# How a minibinder meets an HK97 gp10 family phage protein

The starting design is a helical, 74-residue minibinder set against an HK97 gp10 family phage protein from Paenibacillus. None of these binders has been made or tested; all structures and binding effects are computed.

Target sequence: MDRSLLFRHIHLYCDVKRNEATLVPNGWHEKLGVVLIDIVESIPLPFLKEELFRAVIRTLNNCFAKEPPAYPAKDDNPLVGKLGGKNWSAATRGKKLIVINWTKDEGYVVYPTKRGHGGGYHHLTDKGVYIGKELQAEALLNAVQDSLNLSLR

Starting design: MMSDEEVKKLFREMRLNIVSFDVAQMYRLLTDPESSEKFERAFETGDTSELDEEELEVYYELVEVAEEVKRRRQ

Predicted complex (target, then binder):
Amino acid sequence: MDRSLLFRHIHLYCDVKRNEATLVPNGWHEKLGVVLIDIVESIPLPFLKEELFRAVIRTLNNCFAKEPPAYPAKDDNPLVGKLGGKNWSAATRGKKLIVINWTKDEGYVVYPTKRGHGGGYHHLTDKGVYIGKELQAEALLNAVQDSLNLSLR
Amino acid sequence: MMSDEEVKKLFREMRLNIVSFDVAQMYRLLTDPESSEKFERAFETGDTSELDEEELEVYYELVEVAEEVKRRRQ
Repeated sequence: MDRSLLFRHIHLYCDVKRNEATLVPNGWHEKLGVVLIDIVESIPLPFLKEELFRAVIRTLNNCFAKEPPAYPAKDDNPLVGKLGGKNWSAATRGKKLIVINWTKDEGYVVYPTKRGHGGGYHHLTDKGVYIGKELQAEALLNAVQDSLNLSLR
Repeated sequence: MMSDEEVKKLFREMRLNIVSFDVAQMYRLLTDPESSEKFERAFETGDTSELDEEELEVYYELVEVAEEVKRRRQ
């Protein structure tokens, strides 16, 4: 079963204070399911339409492109490697998360999140912005900016 | 203690629909019998004093996910 034909799930971590956003694609772990993989890039804030579009396209194309570690250590987390910190919670502290999903049936959806007490990002799924089956630069920018305004770090 | 299959099912439901978090950390602690017993006691009593830093993060994620699941089923 080729999961890359069924869904793609990427994270966009936005650090407004450092004017930087970090994109991470998903992979698949035999036991853990959907995980982030170590193909990480960053772009500056504020977002420029074409720069955001190309970065999101590259990150979507990298989904499932790398096998995650079978037994991940704490420092195997892609965000820790890129941003530093002792673990994911520390590497993401102070950052907002925007989730960009693609599925064959629904196309692209952008979700804002809010950070919970335990440090995880809870998806505000009732605030999802449906872009459609074709990713378009203007619609993506608007959806990401709206979601960033709704997200809580 | 949760089985591997129960943990996998929980992760699929949580990550795609509800929450993004440190999956490896949560998996390790949910499948560790001592940590699992601590979580059970904390859920029953509200007292988190036995939990170390990593266990505390997982505990709060479990509480918050449980509340979100409950909210969505109403």

The loop after the binder's first helix pairs, backbone to backbone, with the target strand carrying Tyr121 and His123. Helices 1 and 2 rest against the target around Leu32, while helix 4 reaches target Lys74, Lys86 and the turn around His117. Each variant is built on the current lead, the best design so far, and compared with it.

## The strand-pairing loop and its flanking helices

Q: Should I expect I18G to leave binding intact, or change it?

A: Change it, much for the better, according to the prediction. Binder Ile18 makes a backbone hydrogen bond with target His123, and Gly18 keeps it. Binder Leu16 and Val19 lose their packing against target Val34 and Gly120, respectively, so the contacts do not explain the gain. Glycine may let the loop meet the strand with less strain. This variant becomes the current lead.

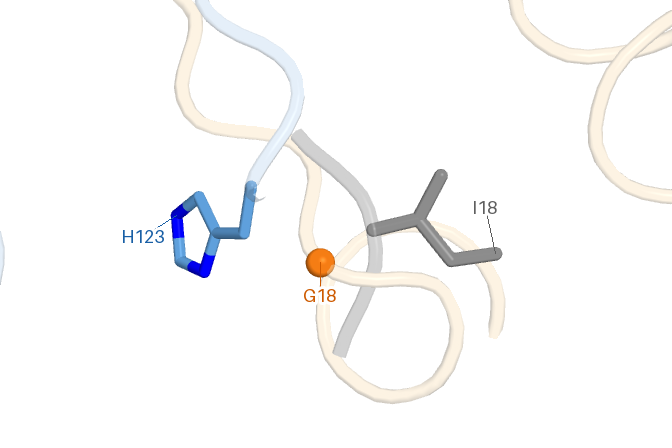
I18G beside target His123, with old side chains in gray, new ones in orange and target residues in blue. Each close-up shows one of several predicted models, with close polar atoms joined by dashes; only those that persist from model to model count as bonds in the text.

Q: How does predicted affinity respond to S20E with V23S?

A: It rises. Binder Ser20 hydrogen-bonds to target His11 and His123. The longer Glu20 keeps those bonds, adds one to target His9 and lies against Leu97 and Val99. In helix 2, Val23 rests on target Leu32, which Ser23 only grazes. Neither substitution can take the credit alone, and both are carried forward.

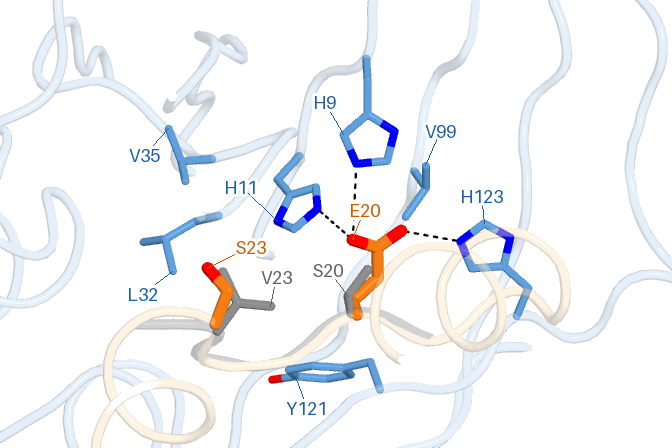
S20E and V23S with target His9, His11, Leu32, Val35, Val99, Tyr121 and His123.

Q: What happens when the binder carries R15L and Y27V?

A: Binding is predicted to deteriorate. Arg15, in helix 1, hydrogen-bonds to the backbone of target Leu32 and Val34. Leucine's side chain cannot do this and hardly reaches Val34. In helix 2, Val27 still meets target Leu32, as Tyr27 does. Binder Phe21 gains packing against target Trp88, while binder Glu64 loses a bond to target His117. Either substitution, or their combination, could be responsible, and neither is kept.

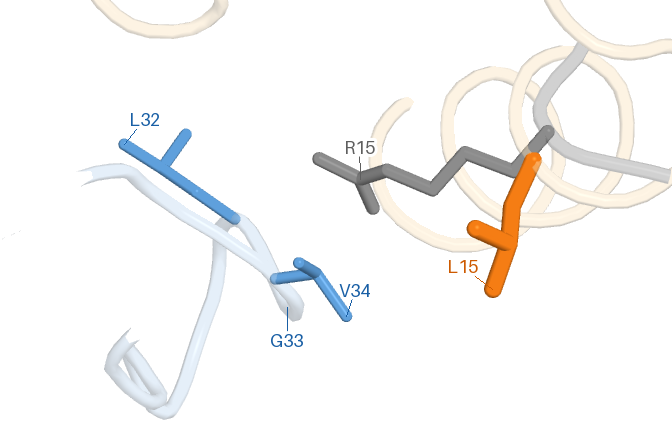
R15L near target Leu32, Gly33 and Val34.

Q: Would G18L disrupt binding?

A: Yes, predicted binding suffers badly. Leu18 keeps the loop's backbone bond to target His123 and adds packing against His123 and Thr125, but binder Glu20 stops packing against target Tyr121 and binder Glu64 loses a bond to target His117. With isoleucine and leucine both far behind glycine, flexibility or small size seems to matter more here than added contact. Gly18 stays.

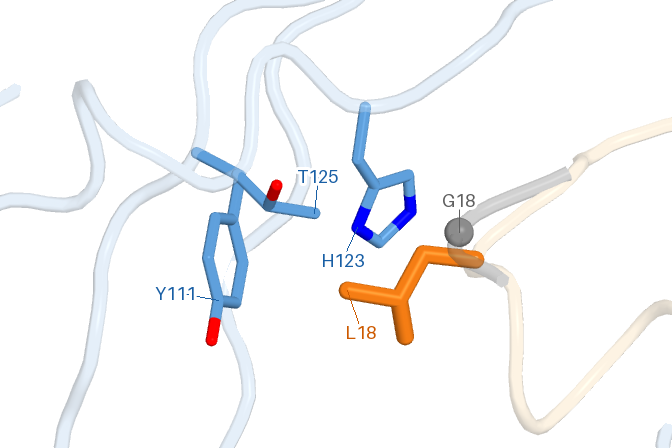
G18L with target Tyr111, His123 and Thr125.

## Helix 4 and the target's histidines

Q: Should I expect E61D to alter binding?

A: Yes, modelled binding improves. Glu61, in helix 4, hydrogen-bonds to target His122 and the backbone of Gly120. Asp61, one carbon shorter, gives up the His122 bond, keeps the other and settles against target Gly118. Binder Glu57 also meets Gly118, and binder Gln25 gains a bond to target Asn87. The shorter acid may let the helix sit more snugly against this glycine-rich turn. Asp61 joins the current lead.

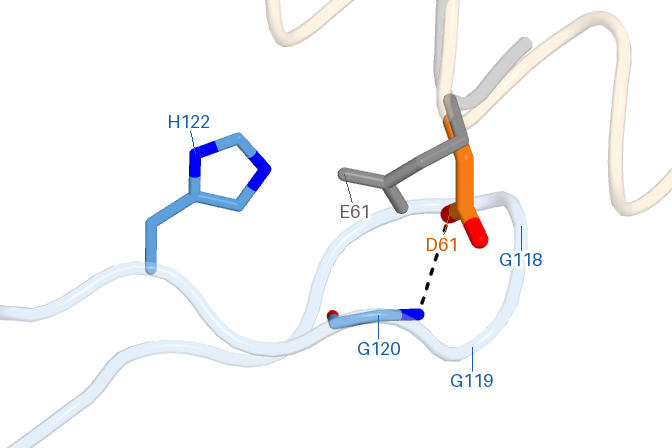
E61D beside target Gly118, Gly119, Gly120 and His122.

Q: What do E20G and R71D together do to predicted affinity?

A: It falls. Gly20 retains the loop's backbone bond to target Tyr121 but loses the bonds to His9, His11 and His123, along with the nearby packing. In helix 4, Asp71 removes a positive charge close to target Lys114 without forming a lasting contact. The missing side chain at position 20 is the likelier cause, though the pair cannot establish that. Both are dropped.

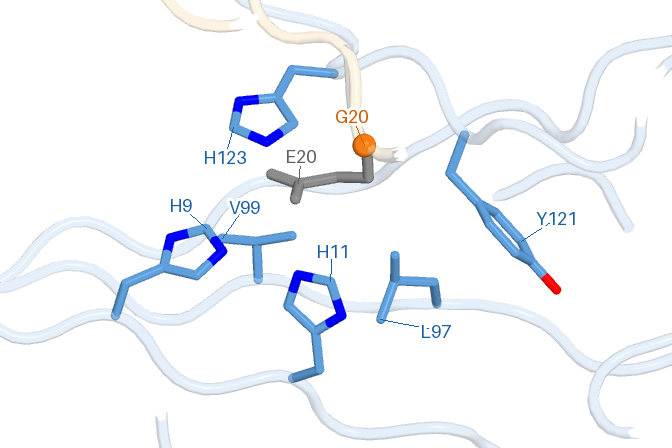
E20G with target His9, His11, Leu97, Val99, Tyr121 and His123.

Q: What happens to binding with E20I?

A: It is expected to weaken. Ile20 keeps the backbone pairing and nestles against target Trp88, Leu97, Tyr121 and His123, but its hydrocarbon side chain cannot replace glutamate's hydrogen bonds to the histidines. This suggests that the site prefers a polar partner to hydrophobic filling. Glu20 remains.

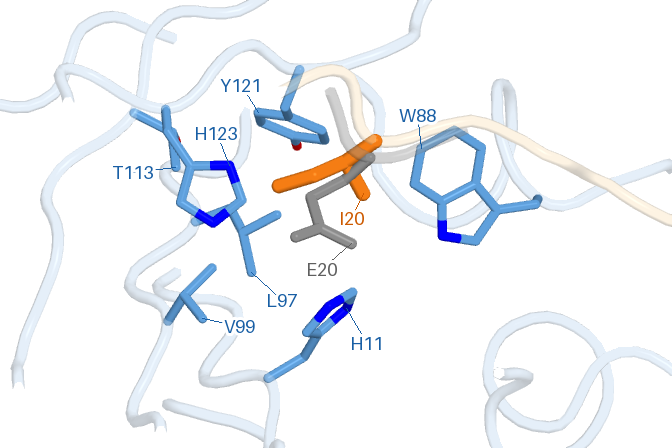
E20I among target His11, Trp88, Leu97, Val99, Thr113, Tyr121 and His123.

## The patch around target Leu32

Q: Would R15I disrupt binding?

A: No, predicted binding looks undisturbed. Ile15 loses arginine's bonds to the backbone of target Leu32 and Val34 and finds no stable contact of its own. Those bonds appear dispensable, which makes their loss a poor explanation for the result of R15L with Y27V. The current lead is unchanged.

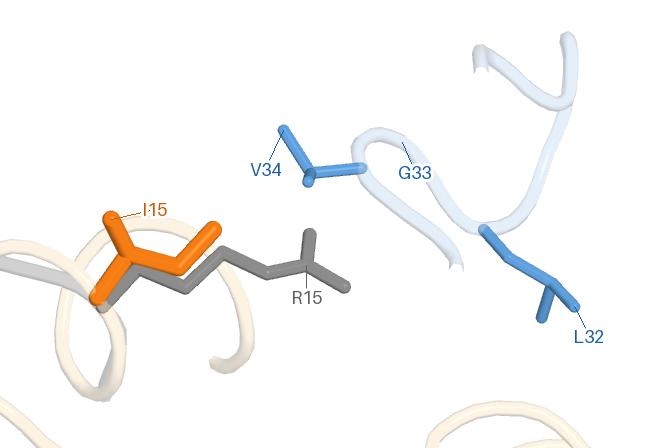
R15I near target Leu32, Gly33 and Val34.

Q: Should I expect Y27Q to leave binding intact, or change it?

A: Leave it intact, in the model. Gln27 leans on target Leu32 from helix 2, as tyrosine does, although neighboring binder Arg28 loses touch with target Lys74. An aromatic ring seems unnecessary here. With no clear gain, Tyr27 stays.

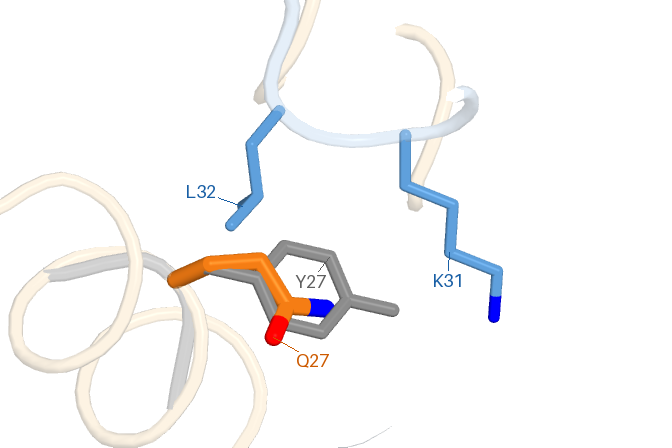
Y27Q beside target Lys31 and Leu32.

Q: How does predicted affinity respond to R15T?

A: It holds steady. The short, polar Thr15 gives up arginine's contacts with target Leu32 and Val34, while binder Arg28 trades target Lys74 for a bond to the backbone of Pro72. Again, arginine's reach from position 15 looks optional. The substitution is not adopted.

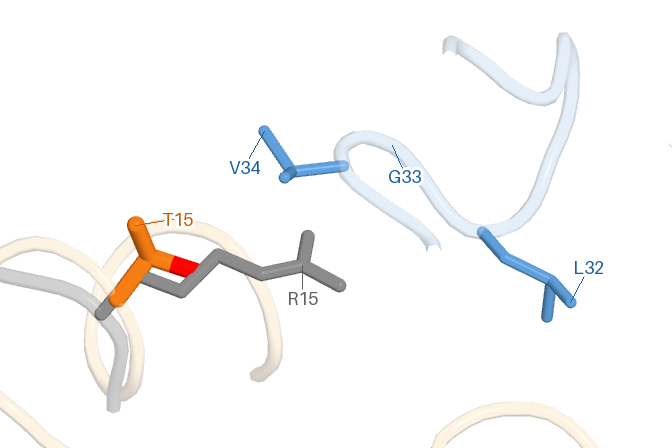
R15T near target Leu32, Gly33 and Val34.

## The histidine cluster

Q: What happens when the binder carries E20S?

A: Computed binding stays level. Restoring the loop's original serine sacrifices the bond to target His9 and the packing against Leu97 and Val99, but preserves bonds to His11 and His123. Those shared bonds may be what separates serine and glutamate from glycine and isoleucine. The result also hints that V23S contributes to the earlier paired gain, though it is never tried alone. The current lead keeps Glu20.

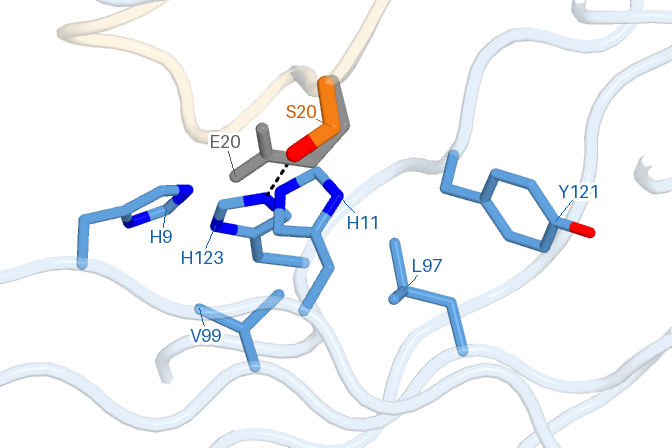
E20S with target His9, His11, Leu97, Val99, Tyr121 and His123.

## The binder's helices and the target's lysines

Q: Would D4E disrupt binding?

A: No, modelled binding is about the same. Asp4, early in helix 1, forms a salt bridge with target Lys31, whereas the longer Glu4 simply rests against it. Salt bridges exposed to water often contribute little, which may apply here. Asp4 is retained.

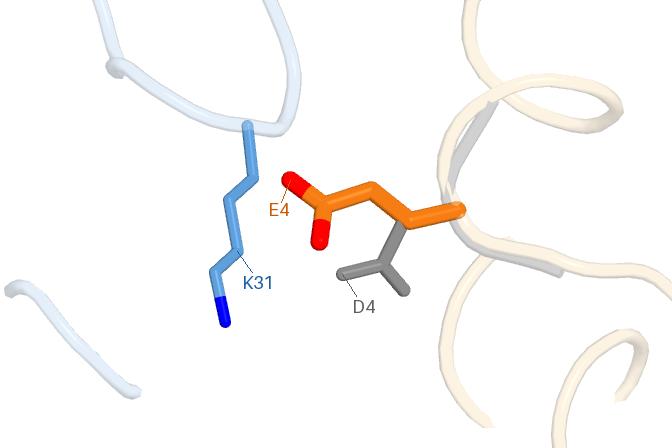
D4E beside target Lys31.

Q: Should I expect F39L to alter binding?

A: No, it is predicted to remain intact. Neither Phe39 nor Leu39, in helix 3, holds a contact with the target, and one hydrophobic residue presumably stands in for the other within the binder. Phe39 stays.

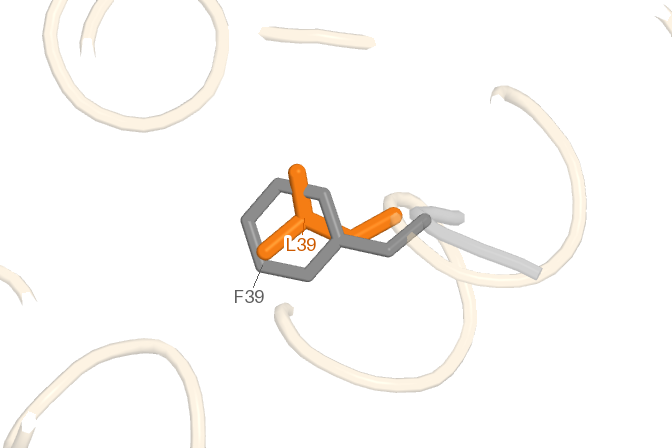
F39L, with no target residue close enough to draw.

Q: What does E53M do to predicted affinity?

A: It stays about level. Glu53, in helix 4, lies against target Lys86 and forms a salt bridge with it. Uncharged Met53 keeps neither interaction, so this charge pair also seems to add little. The variant is set aside.

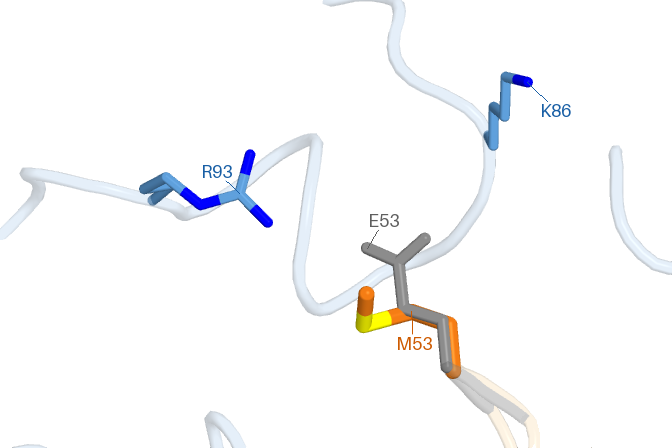
E53M near target Lys86 and Arg93.

Q: What happens to binding with A24E?

A: It is expected to hold steady. Both Ala24 and Glu24 sit against target Pro72 from helix 2. Binder Tyr27 gains a hydrogen bond to target Lys31 while binder Gln25 loses its bond to target Asn87, changes that may offset each other. Ala24 remains.

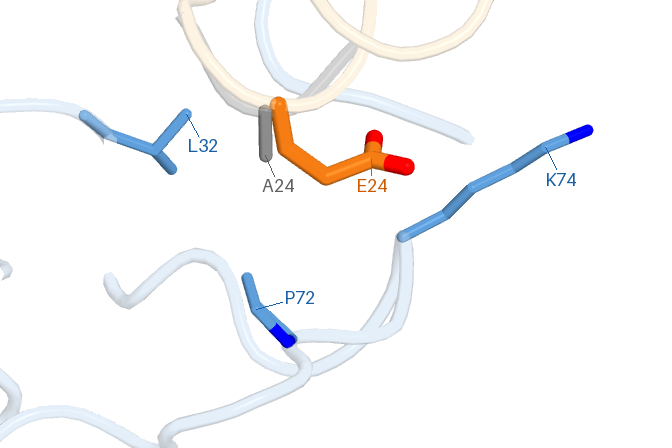
A24E with target Leu32, Pro72 and Lys74.

Q: Would R28M disrupt binding?

A: No, binding looks undisturbed in the prediction. Arg28, in helix 2, touches target Lys74 despite their shared positive charge. Met28 removes that repulsion but only brushes target Pro72, Ala73 and Lys74, so the relief and the lost packing may cancel. The current lead stands.

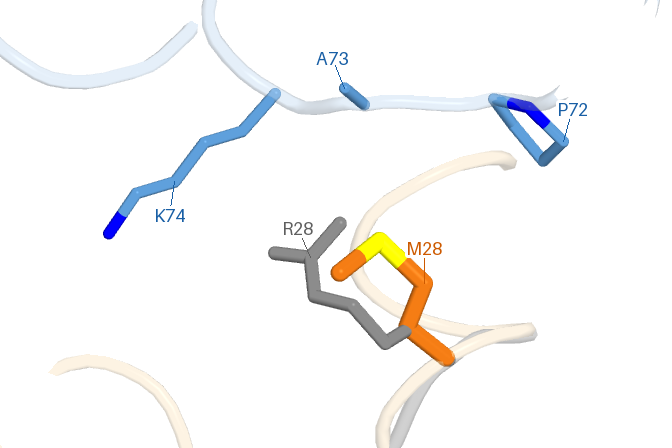
R28M near target Pro72, Ala73 and Lys74.

## The whole interface

The best design carries I18G, S20E, V23S and E61D. Its predicted binding is far better than the starting design's, and its interface is modelled with confidence.

Final design: MMSDEEVKKLFREMRLNGVEFDSAQMYRLLTDPESSEKFERAFETGDTSELDEEELEVYYDLVEVAEEVKRRRQ

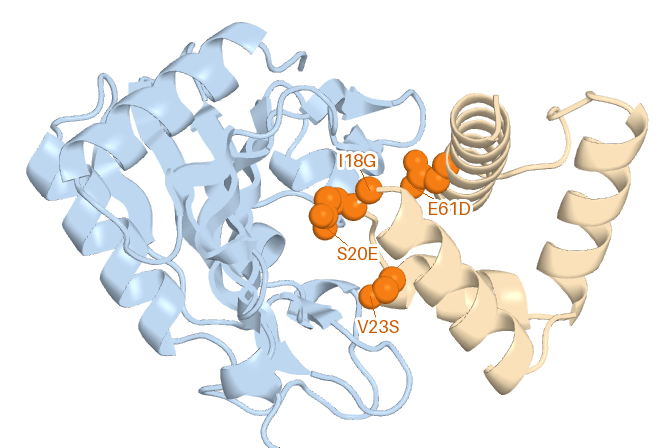
The final complex, with the target in pale blue, the binder in pale orange and side chains that differ from the start as orange spheres.

The predictions favor an interface built on the binder loop that pairs with target Tyr121 and His123, supported by helix 4. They prefer glycine at binder position 18, a hydrogen-bonding glutamate or serine at 20, and aspartate over glutamate at 61. Serine at 23 belongs to a favorable pair, though its own contribution is unresolved.

Individual substitutions at binder positions 4, 15, 24, 27, 28, 39 and 53 make little predicted difference, even when they remove a salt bridge. The choices the predictions discourage are a bulky aliphatic residue at 18, a residue at 20 whose side chain cannot hydrogen-bond to the target's histidines, and Leu15 combined with Val27.